# Nanobody variants against the ribonuclease P protein component

Target, the ribonuclease P protein component: MNTFKKEERLCSRKSLDLLFKNGSSFLLYPYRISYLFVSEAQRFPVQVVINVAKKRYKRAVDRNLIKRRIREAYRLQKEQELYTLLPGNNPLLLLSVQFVGKKIYDFSFLEKKLSAAFKRLTADLEVKKPNTGKSDEGN

Starting nanobody (numbered sequentially along the chain): QVQLVETGGGLVQPGGSLRLSCTASGFTLSDYIVTWYRQAPGKQRELVAVIGRSGSFTNYTDSVRGRFTISRDNTKNMVYLQMNSLKPEDTAVYYCNVPRNDSWGQGTQVTVSS

A model of the two together, with the target as the first chain:
């Protein structure tokens, strides 16, 4: 299922403030990823905000293009590359995907780098994927 | 049967320290994310800290950041919560939890009182 519902989007000012004050972050070019677990039971395990730095991309049309491409990459990957690896809907993961790239990249590049960012984010969180084709079946 | 057991709670003065321990019987904690939650009387349970499988990922609720440290020793099948600079508002029953399979311990009481 490749939906992206309103409830999966991080919009609460309180939650945004907590994320940026107390969250952990890392850089995996072209993204800066910030994240924080919080005590909330929600329908979905993640609330995400996708940002493009206004300082680097002053034209709204450029920022909207970049956001649209990253949102599409996120929508296609979130279930298999992120949600299935998390412990469930509680605790809730607050997530920021900030684009800090020096130019406007095509979808393929953005998708590949987002996948790499998710792998780094989930490396210590992964328990065997419940819905994969049993990637460990050969053992 | 799978069981989680918390120990280390007690009565302590404001500014004091306690170390809570969580161990499991019937399964291996190193396969799982482990969390500490707490519940004060009349309040809902709240997340305190999260630790990833190897211990390299940690995460804290705002009110304990800088004062509490979650850690684990996978060779001993143990997870710890070091609680420093304790305040009266930290008074609660503390639970360790494995969210993936909804496993909880019975809890350990921490009371911070002058």

All structures and binding outcomes described here were computational estimates, and none was measured.

(1) The change S54T in CDR2 was predicted to leave binding about the same. Both serine and threonine hydrogen-bonded to target D124 through backbone and side chain, so the added methyl group seemed to offer little. The starting design remained the running best.

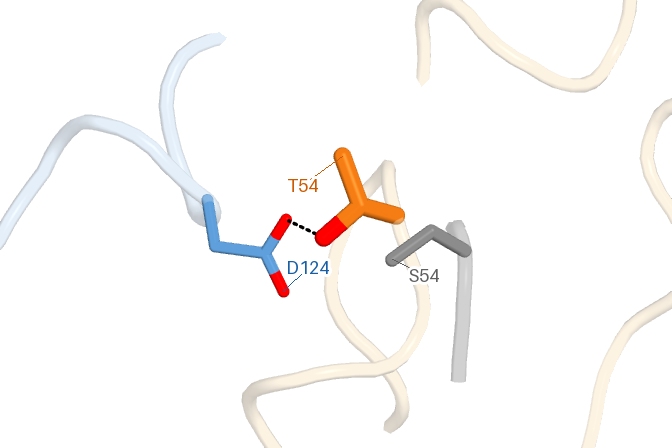
S54T beside target D124, with the old side chain gray, the new one orange and target residues blue, as in all close-ups. Only one of the repeated predictions is pictured each time, with dashes for its possible hydrogen bonds; the discussion ignores those that don't recur across predictions.

(2) The CDR2 changes V50F and S54N together were predicted to diminish binding greatly. Binder V50 had rested against target F37, and binder S54 had bonded to target D124, but the variant could not be placed reliably. A phenyl ring may have crowded F37, or asparagine may have spoiled the bonding geometry; neither change was tested alone.

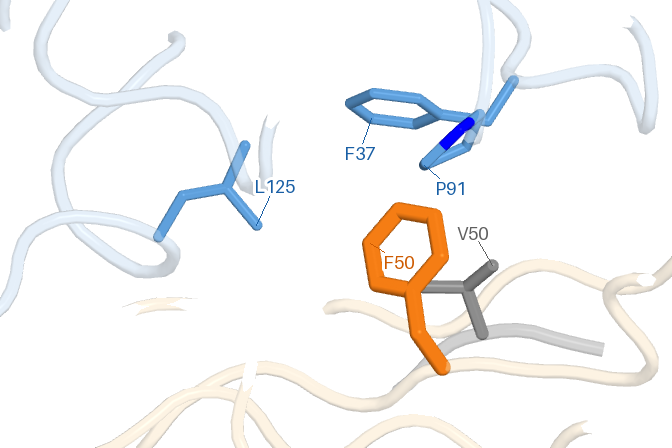
V50F with target F37, P91 and L125.

(3) A variant combining G52Y and R53K in CDR2 with R100L in CDR3 was far less likely to bind, by the model. Binder G52 had grazed target D124, binder R53 had hydrogen-bonded to target D124 and E126, and binder R100 had lightly touched the target around T84 and P87. No dependable complex emerged. Tyrosine may have been too bulky for the glycine site, although any of the changes could have been responsible.

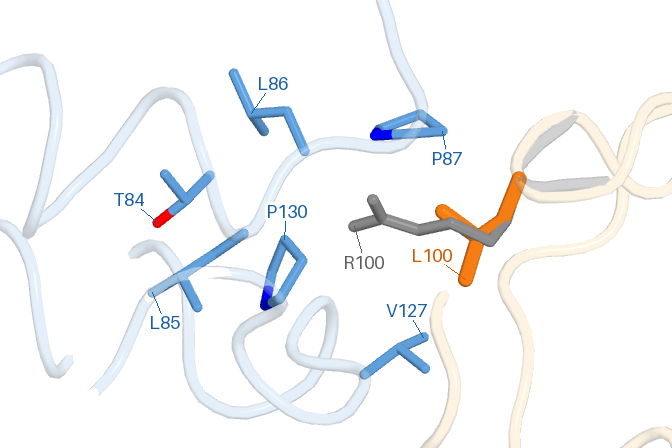
R100L, laid onto the earlier design's pose, near target T84–P87, V127 and P130.

(4) R100K alone was predicted to destabilize the complex severely. The arginine had only brushed target T84, L86, P87, V127 and P130, and lysine kept its positive charge, yet the binding mode became uncertain. Such light contacts did not explain the loss.

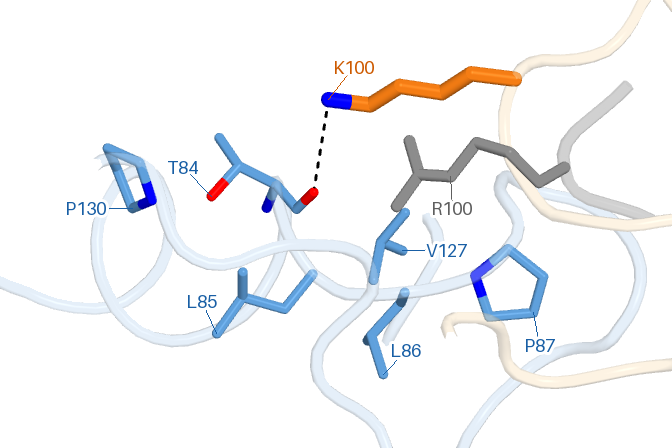
R100K near target T84–P87, V127 and P130.

(5) With I33L in CDR1, R53Y in CDR2 and P99D in CDR3, the nanobody was predicted to bind much more tightly, and its pose shifted. Binder I33 had lain against target P87 and L125, whereas leucine met F37 and V127. Binder Y53 gave up the arginine's bonds to target D124, paired its backbone with that of E126, and lay along E126, V127 and K128. The backbones of binder G55, S56 and F57 also gained bonds to target E126. Binder D99 merely skimmed target G88 and N89, where proline had packed against P87 and P91. The CDR2 loop's new grip on the target's acidic E126 plausibly drove the gain, but no single change could be credited. All three were carried forward in the new running best.

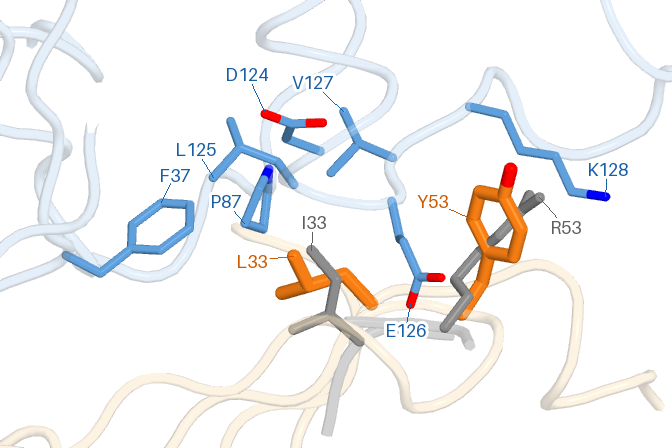
R53Y and I33L with target F37, P87 and D124–K128.

(6) Pairing S56V with F57S in CDR2 was predicted to diminish binding sharply. The backbones of both original residues had bonded to target E126, and the ring of binder F57 had covered target Y35, F37 and D124–E126. The model found no convincing arrangement for the variant, which lacked that ring and carried a branched side chain next door.

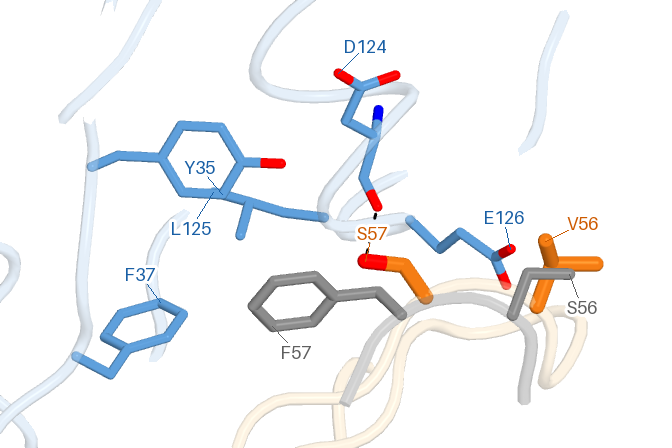
F57S and S56V with target Y35, F37 and D124–E126.

(7) L33K made the nanobody far less likely to bind, by the model. The leucine had sat against target F37 and V127, both nonpolar, and the lysine variant had no well-defined placement. Burying a charged amine there would probably have been costly.

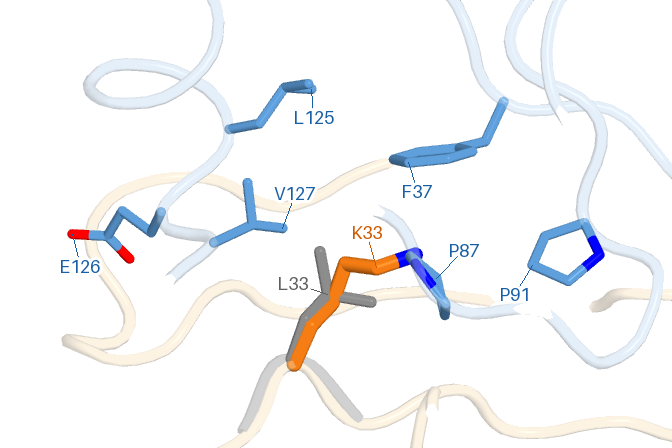
L33K, laid onto the earlier design's pose, among target F37, P87, P91 and L125–V127.

(8) The CDR2 change N59Y was predicted to destabilize the complex markedly. The asparagine had packed against target F37 and hydrogen-bonded to its backbone. With tyrosine the docking was unresolved, perhaps because a large ring could not reproduce the short amide's bond to the target's strand.

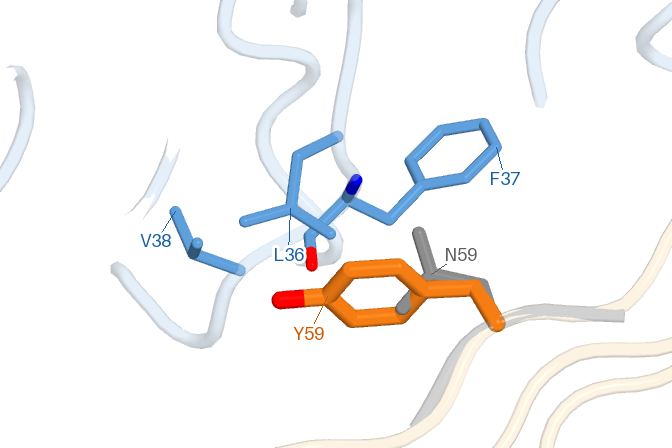
N59Y, laid onto the earlier design's pose, beside target L36, F37 and V38.

(9) Carrying F57S alone, the nanobody was predicted to bind far more weakly. The model again settled on no trustworthy complex, so this change was enough to cause a loss of the kind seen in variant 6. Serine presumably could not replace the broad nonpolar surface that phenylalanine had presented to target Y35, F37 and L125.

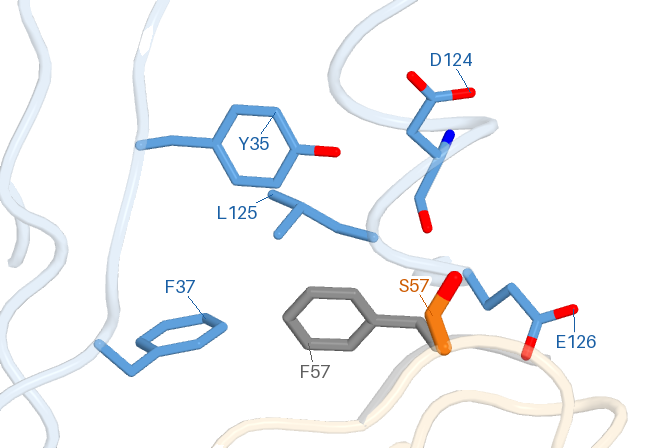
F57S, laid onto the earlier design's pose, with target Y35, F37 and D124–E126.

(10) R100Y was predicted to diminish binding substantially. In the running best the arginine lay against target P87 and G88, whereas tyrosine contacted N90. The backbone bonds from binder G55 and F57 to target E126 also disappeared, suggesting that a change in CDR3 could loosen the hold of CDR2.

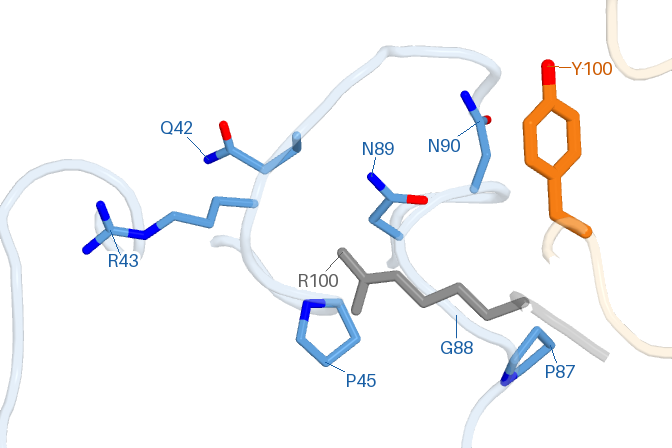
R100Y with target Q42, R43, P45 and P87–N90.

(11) By the model, the G52R variant was much less likely to bind. The glycine had lain just within reach of target L125 and E126, and the arginine variant could not be positioned with any certainty. Despite the nearby negative charge, there was probably no room for a large side chain, a reading that also fitted G52Y in variant 3.

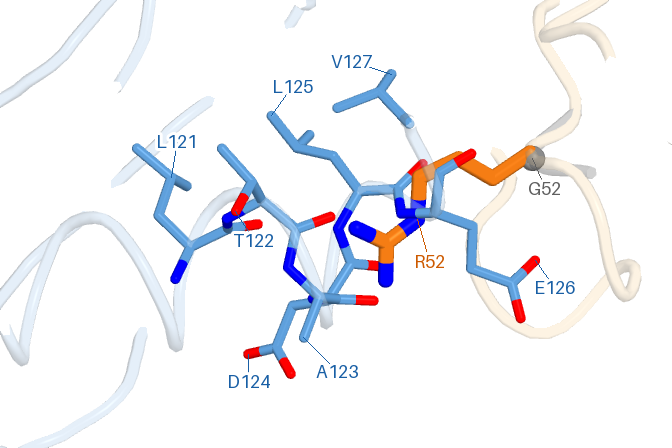
G52R, laid onto the earlier design's pose, against target L121–V127.

(12) A large destabilization of the complex was predicted for S56W. The serine's backbone had bonded to target E126, which tryptophan scarcely reached. The pose moved, binder D31 lost its salt bridge with target K128, and binder Y53 came away from target V127. The bulky indole seemed to fit this turn of CDR2 poorly.

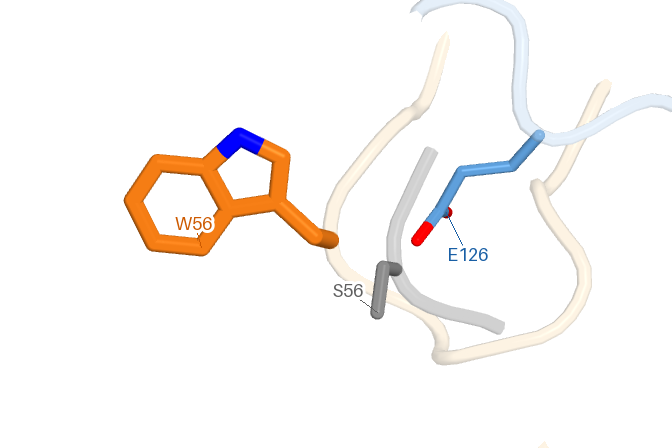
S56W beside target E126.

(13) The reversion L33I was predicted to make the nanobody bind far more weakly. Leucine's contacts with target F37 and V127 gave way to an uncertain binding mode. Since the two side chains are similar in size and hydrophobicity, shape probably mattered: isoleucine branches closer to the backbone, which the starting design had accommodated but this one apparently could not.

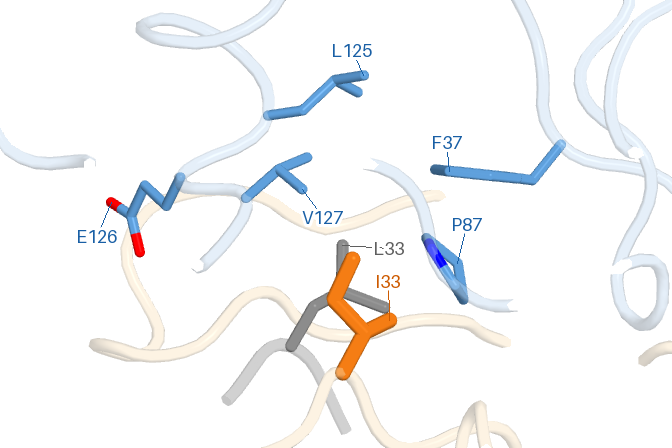
L33I with target F37, P87 and L125–V127.

(14) Y53N was predicted to diminish binding considerably. Asparagine still contacted and bonded to target E126, but it lacked the tyrosine's backbone pairing with that residue and its packing along V127 and K128. Binder S56 gained a side-chain bond to target E126 while binder F57 lost its backbone bond. The added polar contact apparently did not compensate for the ring's reach.

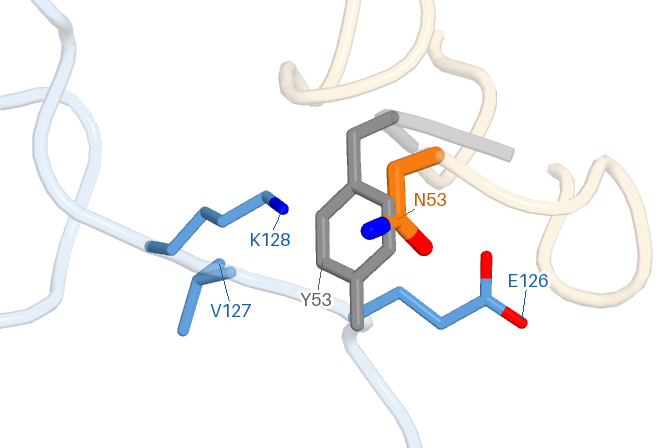
Y53N beside target E126, V127 and K128.

(15) The combination of L33I, Y53R and R100Y was predicted to destabilize the complex greatly. In a shifted pose, binder I33 met target P87 instead of F37 and V127. Binder R53 stayed against target E126 and K128 but lost V127 and the backbone pairing, while binder Y100 made no lasting contact. The salt bridge from binder D31 to target K128 also broke. L33I and R100Y had each been unfavorable alone, so the effect of Y53R could not be separated.

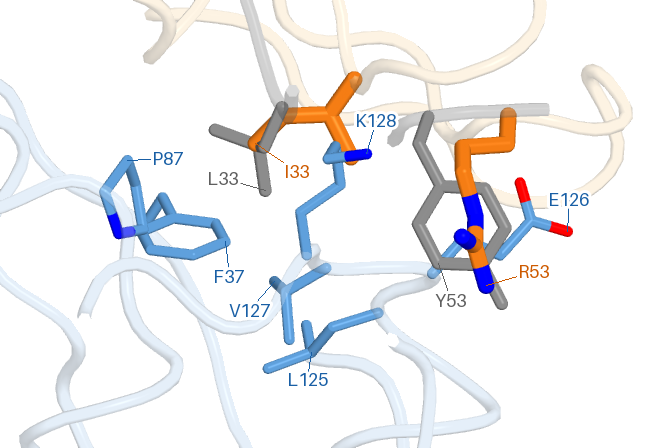
Y53R and L33I with target F37, P87 and L125–K128.

(16) F27Y in CDR1 together with R100K was predicted to boost binding. Neither residue at position 27 touched the target consistently, and the lysine only grazed target T84, where arginine had lain against P87 and G88. CDR1 nevertheless rearranged its contacts: binder D31 traded its salt bridge with target K128 for backbone pairing and packing with K129, and binder Y32 settled against K128. The effect thus appeared indirect and could not be assigned to either change. R100K had fared badly in the starting design, so its effect probably depended on the surrounding sequence. Both changes entered the running best.

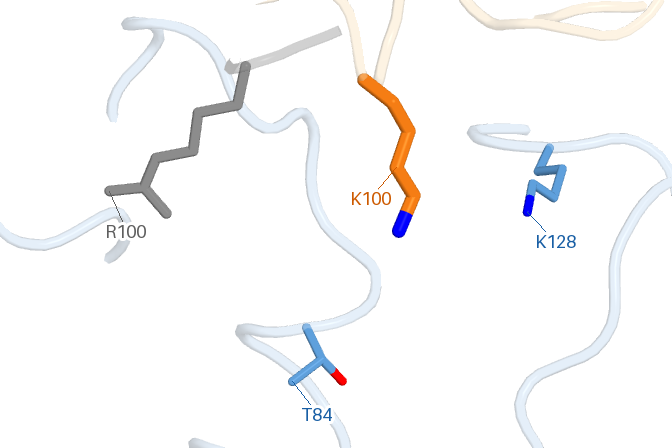
R100K with target T84 and K128, the old binder laid onto the new pose.

(17) With S54T, the nanobody was predicted to bind more tightly. Threonine kept the serine's backbone and side-chain bonds to target E126 and also packed against it. The same change had been neutral in variant 1, where this position faced target D124; the longer glutamate may have offered the methyl group a surface to rest on. This variant became the running best.

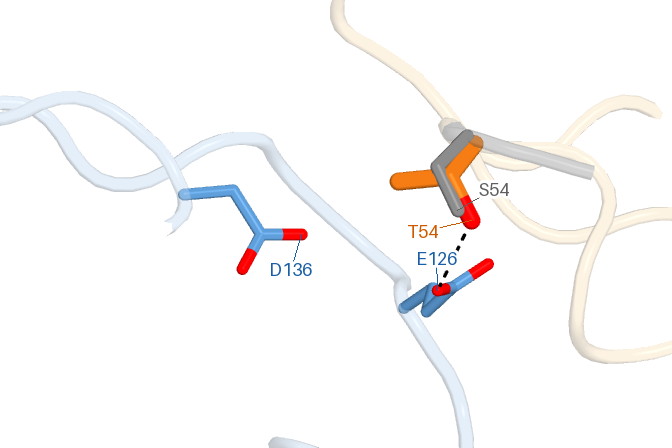
S54T with target E126 and D136.

The best design overall carried F27Y, I33L, R53Y, S54T, P99D and R100K. It was predicted to bind much more tightly than the starting nanobody, and its interface was modelled with confidence.

Final nanobody: QVQLVETGGGLVQPGGSLRLSCTASGYTLSDYLVTWYRQAPGKQRELVAVIGYTGSFTNYTDSVRGRFTISRDNTKNMVYLQMNSLKPEDTAVYYCNVDKNDSWGQGTQVTVSS

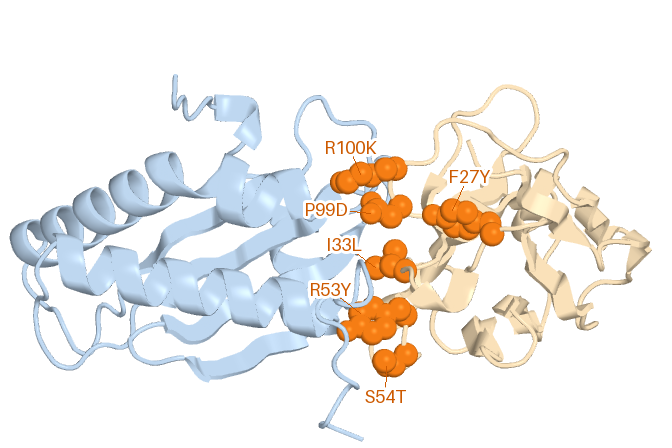
The whole final complex, with the target pale blue, the binder pale orange and side chains differing from the start as orange spheres.

The predictions favored a binder that covered the nonpolar surface around target F37 while hydrogen-bonding along the stretch from E126 to K129. On the nonpolar surface, they favored a large hydrophobic ring at binder position 57 against target Y35, F37 and L125, and a compact amide at 59 for the F37 backbone. Binder V50 and framework L47 completed this patch, although neither was varied alone. Along the extended stretch, they favored leucine at 33 against target V127, tyrosine at 53 lying along the chain, and small hydroxyl-bearing residues at 54 and 56 around E126, with glycine retained at 52. In the final model, the backbones of binder D31, L33 and Y53 paired with those of target K129, V127 and E126, respectively. At the margins, binder D62 and R65 bonded to target N22, D99 packed against target P87 and V127, and K100 bonded to the target backbone at T84 and L86.

The predictions disfavored bulky side chains at binder positions 52, 56 and 59, small polar replacements for the rings at 53 and 57, lysine or isoleucine at 33 once the pose had shifted, and tyrosine at 100. Even conservative changes at 54 and 100 fared differently in different designs, so these preferences were best read as belonging to the pose in which they were found.